Interviewer: The target is a TubC N-terminal docking domain-containing protein from Methylovulum, possibly just one domain of it, and the binder is a nanobody.

The target sequence is: MGALSKIQTAGFTINLIGDSFEVTPASALTDGQRVFLKSHKAEIIAELRAEQATNDADTFDDRHHCHECRNLINGRCITQRFRPVDDIPRRCADYVGRVRS

The starting nanobody is: QVQLVESGGGLVQAGGSLRLSCAASGYIDDDYFLGWYRQAPGKERELVAGIPLSGSPPYYADSVKGRFTISRDNAKNTVYLQMNSLKPEDTAVYYCAAEDLFRPNGLYWGQGTQVTVSS

Where is the site?

Designer: It is mostly helical, taking in the target's Lys6, Ile7 and Ala10 and a stretch from the loop residue Thr30 to His40. Numbering is sequential along each chain, with no antibody scheme. All structures and binding outcomes here are computed, not measured.

Interviewer: Each trial is compared with the best design so far, the working design. What does P57T do, in the binder's CDR2?

Designer: It is predicted to bind more tightly, and becomes the working design. Pro57 only grazes the target's Ser39, and Thr57 has no steady contact. Nearby, the binder's Ser54 gains a hydrogen bond to the target's His40, while Leu53 comes off the target's Phe36. Removing the rigid proline may let the loop settle differently.

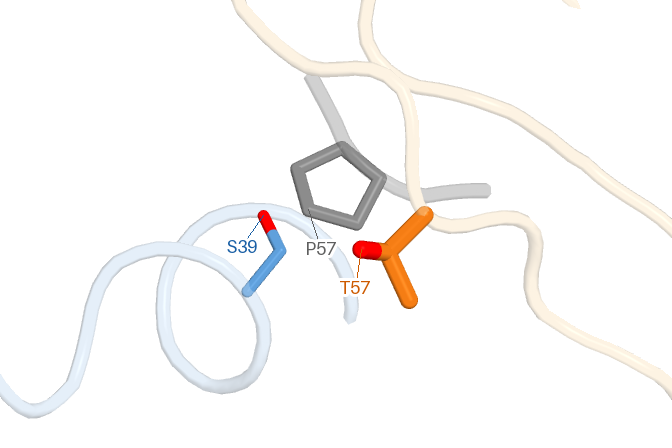
P57T beside the target's Ser39, with the old side chain gray, the new one orange and target residues blue. The close-ups each come from a single predicted structure, whose polar contacts are dashed; the discussion ignores those that don't recur across predictions.

Interviewer: And F102Y, in CDR3?

Designer: Predicted binding is much weaker. Phe102 lies against the target's Lys6, Ile7, Ala10 and Phe36, whereas tyrosine touches only Lys6 and Thr9. The added hydroxyl probably suits this largely nonpolar patch poorly, displacing the ring.

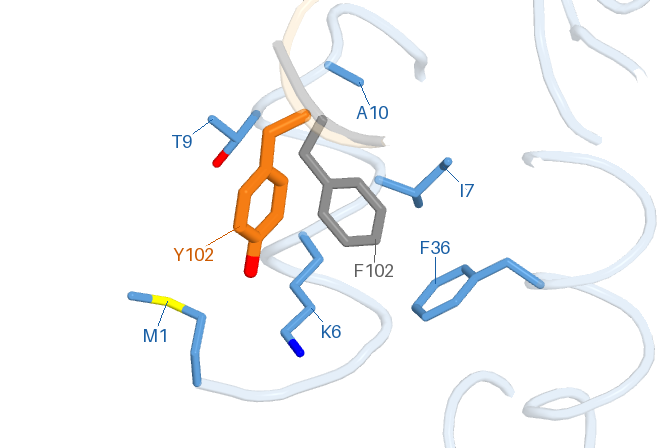
F102Y among the target's Lys6, Ile7, Thr9, Ala10 and Phe36.

Interviewer: What about S54D in CDR2 together with N105G in CDR3?

Designer: The pair is predicted to bind more tightly, so both are carried forward. Asp54 hydrogen-bonds to the target's His40, as serine does, and position 105 has no steady contact before or after. A carboxylate could be a better partner for histidine, but the contacts don't explain the gain, and neither mutation can be credited alone.

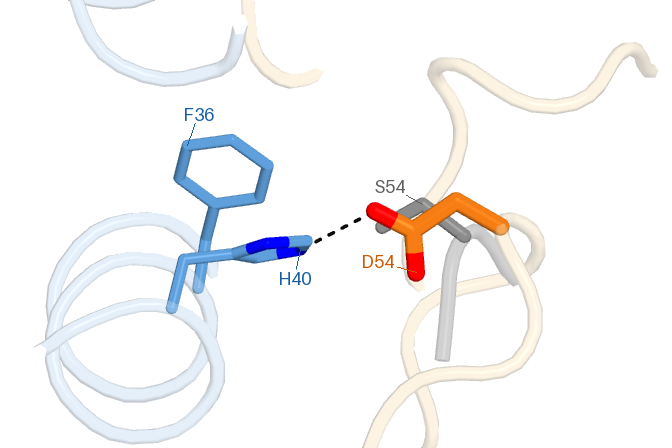
S54D with the target's Phe36 and His40.

Interviewer: How does P52H fare, also in CDR2?

Designer: The prediction is weaker binding, so proline stays. Pro52 rests on the target's Val35, and histidine trades that for Phe36. A compact, nonpolar ring seems to suit this spot better than a larger, polar one.

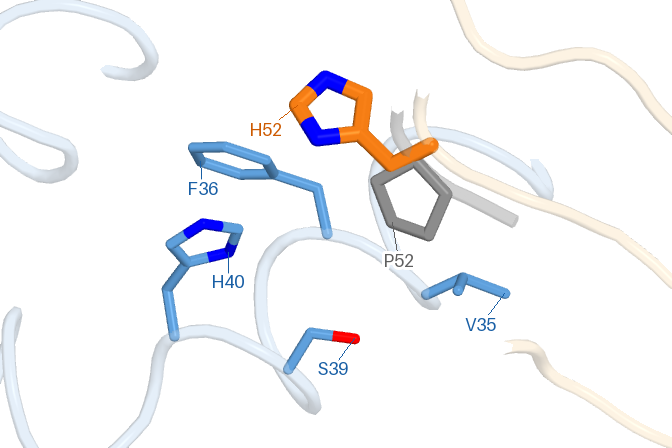
P52H with the target's Val35, Phe36, Ser39 and His40.

Interviewer: Further along CDR2, what does Y59F do?

Designer: It is predicted to bind about as tightly, and the working design keeps Tyr59. Either ring sits against the target's Val35, which suggests that the hydroxyl contributes little.

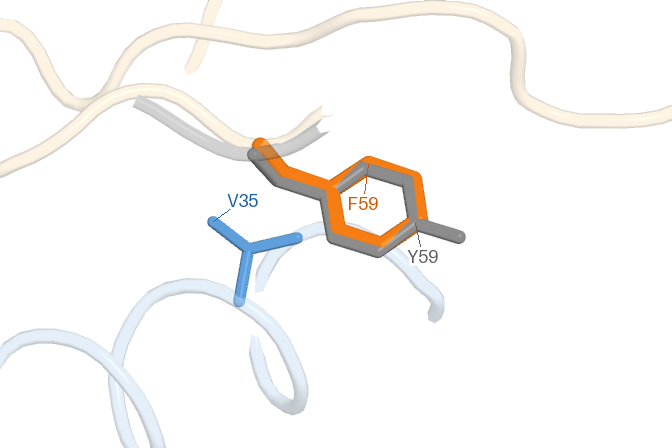
Y59F beside the target's Val35.

Interviewer: What happens with S56A in CDR2 plus L101T in CDR3?

Designer: That variant is predicted to bind far more weakly. Ser56 hydrogen-bonds to the target's His40, while alanine merely brushes Ser39 and His40. Leu101 covers the target's Gly32, Gln33 and Phe36, and its backbone hydrogen-bonds to Gln33. Threonine keeps only the Gln33 contacts, although the binder's Glu99 gains a hydrogen bond to the Gly32 backbone. The lost hydroxyl, the lost nonpolar cover or both could be responsible.

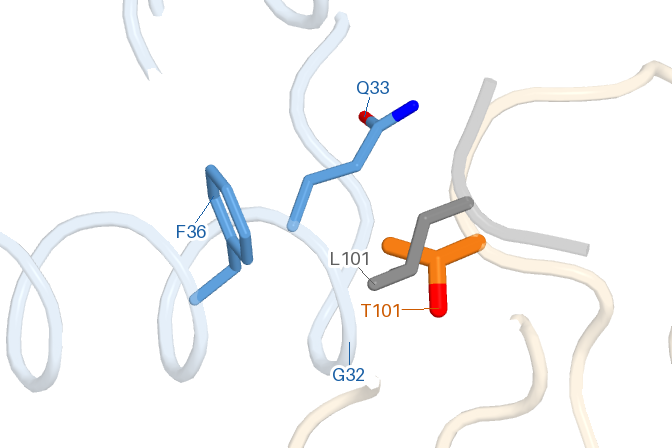
L101T with the target's Gly32, Gln33 and Phe36.

Interviewer: And T57Y with L101H?

Designer: Binding is predicted to be much weaker, with no reliable placement of the nanobody. In the working design, Thr57 now makes a backbone hydrogen bond to the target's Ser39, and Leu101 lies across Gly32, Gln33 and Phe36. Without a trustworthy pose, I can't say what replaces those contacts or separate the mutations.

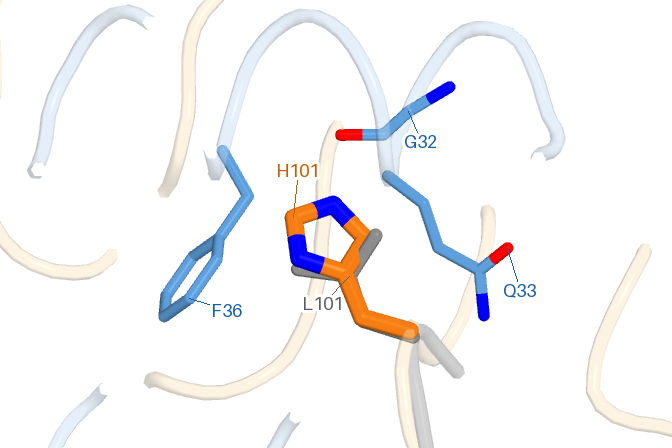
L101H with the target's Gly32, Gln33 and Phe36.

Interviewer: Turning to CDR1, what does F33T do?

Designer: It is predicted to bind far more weakly, and again the pose is uncertain. The binder's Phe33 lies over the target's Gly32 and Val35. Glycine has no side chain, leaving room for a broad ring to approach the helix, and threonine is probably too small and polar to fill that space.

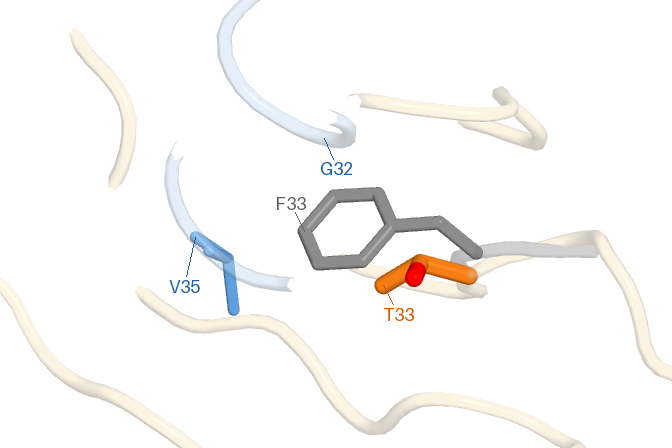
F33T, laid onto the earlier design's pose, with the target's Gly32 and Val35.

Interviewer: What about D31E and F33L together, both in CDR1?

Designer: Weaker binding is predicted. The binder's Asp31 forms a salt bridge with the target's Lys6, but the longer glutamate hardly touches it. Leu33 keeps the target's Val35 and loses Gly32. The framework residue Tyr37 also loses its hydrogen bond to the target's own Asp31. Charge and nonpolar character are preserved, so shape may matter at either position.

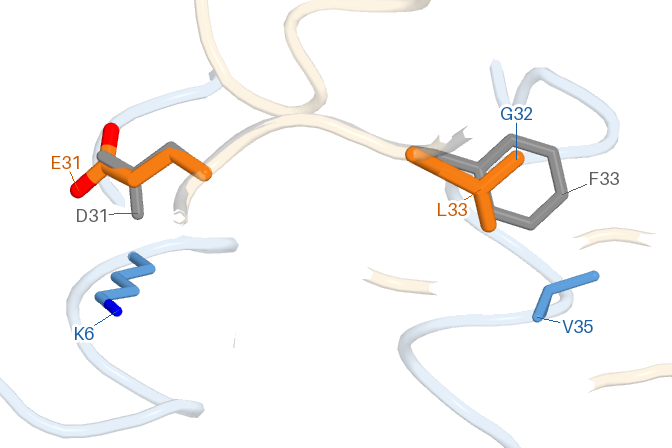
D31E and F33L with the target's Lys6, Gly32 and Val35.

Interviewer: And F33N alone?

Designer: This is predicted to bind much more weakly, and no dependable pose emerges. A small polar amide is presumably a poor substitute for a ring covering the target's Gly32 and Val35.

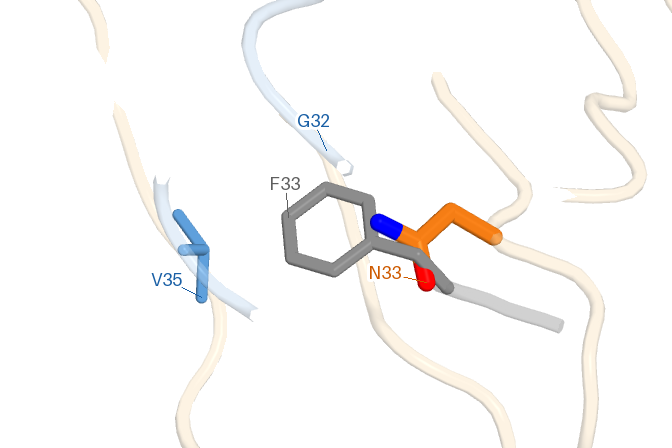
F33N with the target's Gly32 and Val35.

Interviewer: Back in CDR3, how does L101I fare?

Designer: Predicted binding becomes far weaker. Isoleucine still touches the target's Gly32 and Phe36 and keeps the backbone hydrogen bond to Gln33, but no longer packs against Gln33. The binder's Glu99 gains a hydrogen bond to the Gly32 backbone. These modest changes hardly explain so large a drop, though branching nearer the backbone may spoil a close fit.

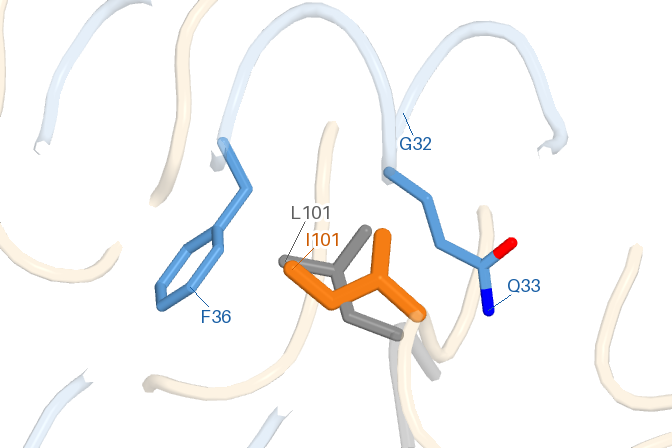
L101I with the target's Gly32, Gln33 and Phe36.

Interviewer: What does F33W do alongside S56T?

Designer: The combination is predicted to bind much more weakly. Trp33 covers the target's Gly32 and Val35, as phenylalanine does. Thr56 leans on the target's His40 without serine's hydrogen bond. That missing bond or the extra bulk could be the cause, and the trial doesn't distinguish them.

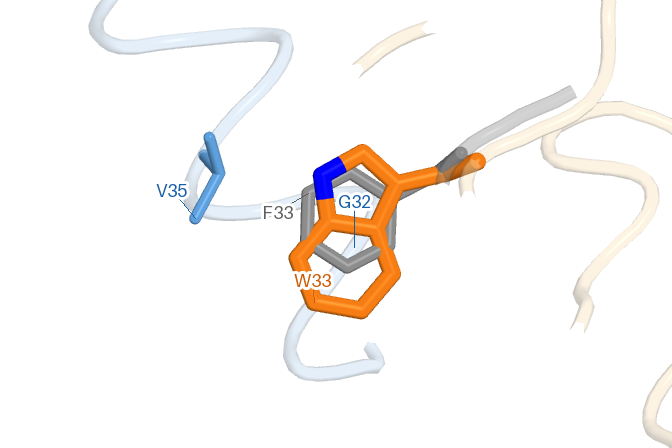
F33W with the target's Gly32 and Val35.

Interviewer: And Y59M with F102W?

Designer: Far weaker binding is predicted. Met59 still meets the target's Val35, and Trp102 retains Lys6, Ile7, Ala10 and Phe36 while adding Gln33. The contacts offer no explanation, and the loss can't be assigned to either mutation. Touching more of the target need not mean fitting it better.

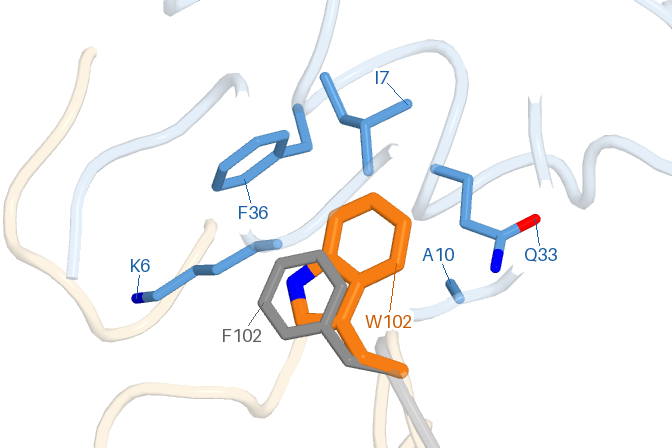
F102W among the target's Lys6, Ile7, Ala10, Gln33 and Phe36.

Interviewer: What happens with G55V, in CDR2?

Designer: It is predicted to bind more tightly, and joins the working design. Gly55 has no steady contact, whereas valine rests against the target's Ser39 and His40. The binder's Pro52 also picks up Phe36. A small nonpolar side chain appears to fill unused space and help seat the loop.

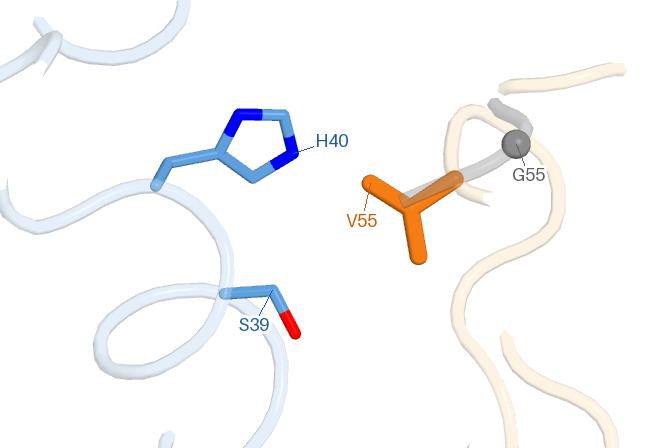
G55V with the target's Ser39 and His40.

Interviewer: What about D31L on the binder?

Designer: The nanobody is predicted to bind far more weakly. Leucine cannot form the salt bridge with the target's Lys6 and finds no steady contact. The pose shifts, pulling Pro52 off the target's Val35 and Phe36, and Val55 off Ser39. Instead, the binder's Asp29 makes a backbone hydrogen bond to the target's Arg76, and Asp30 forms salt bridges with Arg76 and Arg83. The original salt bridge may therefore help orient the nanobody.

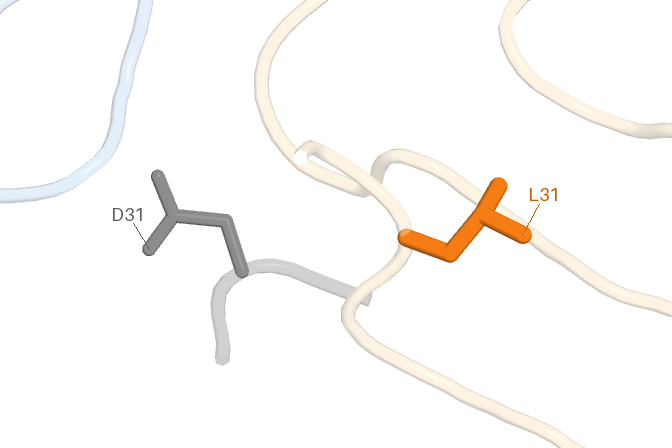
D31L, with the old binder laid onto the new pose and no target residue close enough to draw.

Interviewer: How does F102A fare?

Designer: Predicted binding is weaker. Alanine keeps the target's Lys6 but loses Ile7, Ala10 and Phe36. The binder's Asp31 and Leu101 now pack against Lys6, and Asp54 forms a salt bridge with it. Meanwhile, Tyr37 loses its hydrogen bond to the target's Asp31, Val55 leaves Ser39, and Leu101 leaves Gly32. The rearrangement apparently falls short of replacing the ring.

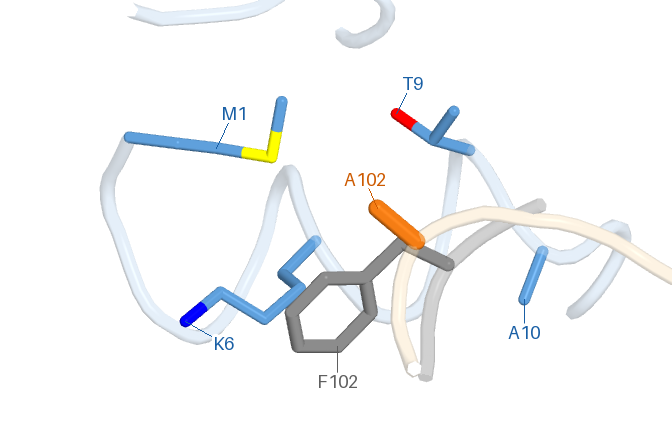
F102A, with the old binder laid onto the new pose, near the target's Met1, Lys6, Thr9 and Ala10.

Interviewer: And D31N with L101F?

Designer: Together they are predicted to bind much more weakly. Asn31 offers the target's Lys6 a hydrogen bond in place of a salt bridge, though Asp54 gains a salt bridge there. Phe101 covers the target's Gly32, Gln33 and Phe36 but lacks leucine's backbone hydrogen bond. The binder's Phe102 moves from Ile7 and Ala10 to Met1 and Thr9, and Tyr37 loses its bond to the target's Asp31. Either the lost charge or the larger ring might drive this.

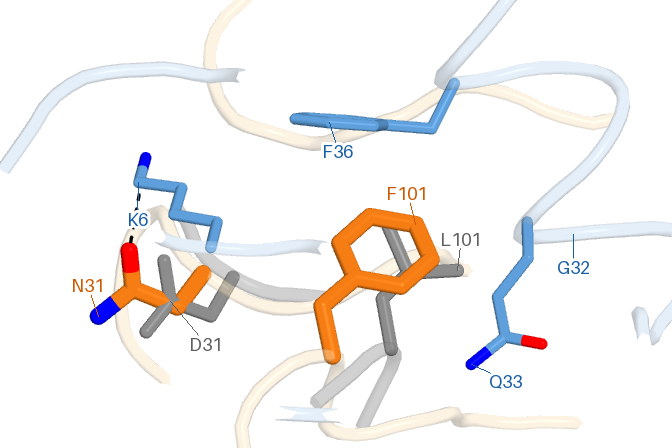
D31N and L101F with the target's Lys6, Gly32, Gln33 and Phe36.

Interviewer: What does D54R do with L101I?

Designer: The prediction is far weaker binding. Asp54's hydrogen bond to the target's His40 gives way to an arginine near the similarly charged Lys6. Ile101 again loses packing against the target's Gln33, while Pro52 comes off Phe36 and Phe102 off Ala10. Repulsion is plausible, but L101I alone causes a large predicted drop in its earlier trial, so arginine's share is unclear.

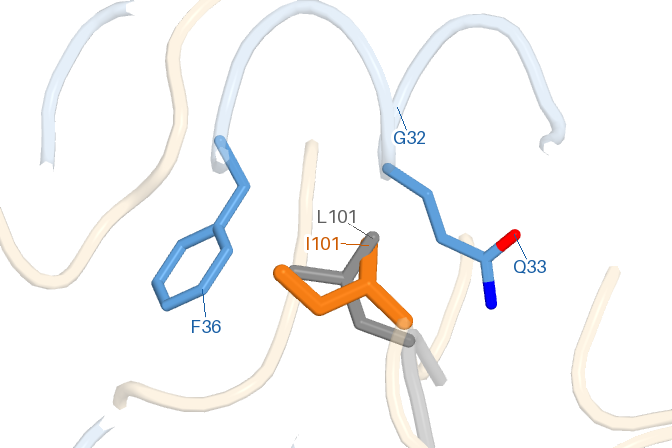
L101I with the target's Gly32, Gln33 and Phe36.

Interviewer: And L101H by itself?

Designer: It is predicted to bind much more weakly. Histidine touches the target's Gly32 and Phe36, keeps the backbone hydrogen bond to Gln33 and adds a bond to the Gly32 backbone. However, it stops packing against Gln33, and again Pro52 loses Phe36 and Phe102 loses Ala10. Leucine's shape seems to matter more than an extra polar contact.

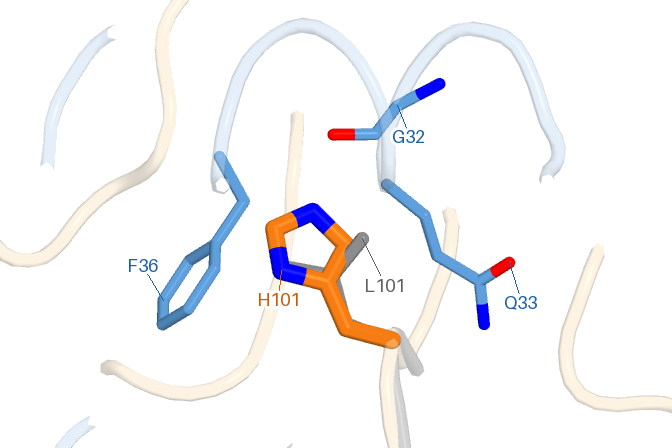
L101H with the target's Gly32, Gln33 and Phe36.

Interviewer: Which design is best overall?

Designer: The one carrying S54D, G55V, P57T and N105G. It is predicted to bind far more tightly than the starting nanobody, with a confidently modelled interface.

Its sequence is: QVQLVESGGGLVQAGGSLRLSCAASGYIDDDYFLGWYRQAPGKERELVAGIPLDVSTPYYADSVKGRFTISRDNAKNTVYLQMNSLKPEDTAVYYCAAEDLFRPGGLYWGQGTQVTVSS

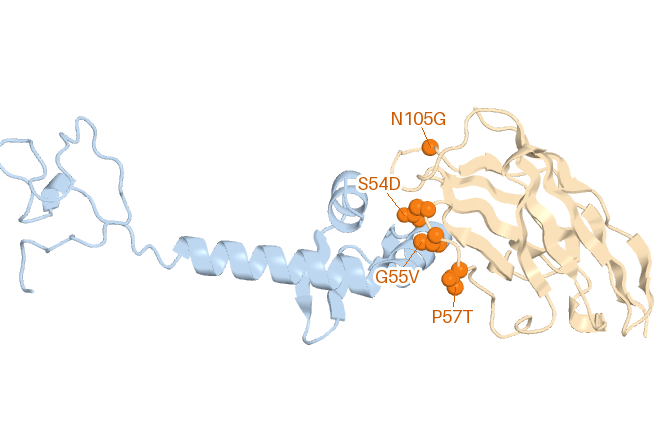
The whole final complex, with the target pale blue, the binder pale orange and side chains that differ from the start as orange spheres.

Interviewer: So what does this target want from a binder?

Designer: The predictions favor closely fitted nonpolar side chains at the core: Phe33 over the target's Gly32 and Val35, Leu101 across Gly32, Gln33 and Phe36, and Phe102 against Lys6, Ile7, Ala10 and Phe36. Around them, they favor the binder's Asp31 paired with the target's Lys6. The model also has Glu99 hydrogen-bonded to the target's Thr30, and the framework's Tyr37 and Leu47 against the target's Asp31, though no trial mutates those.

In CDR2, the favored arrangement has compact Pro52 on the target's Val35 and Phe36, Val55 against Ser39 and His40, a hydrogen-bond partner for His40 such as Asp54, and threonine over proline at 57. Either tyrosine or phenylalanine serves at 59.

The predictions argue against small polar residues at the binder's position 33, a nonpolar one at 31, histidine at 52, and adding a hydroxyl to Phe102 or removing its ring. They also discourage replacing Leu101, even with something as similar as isoleucine.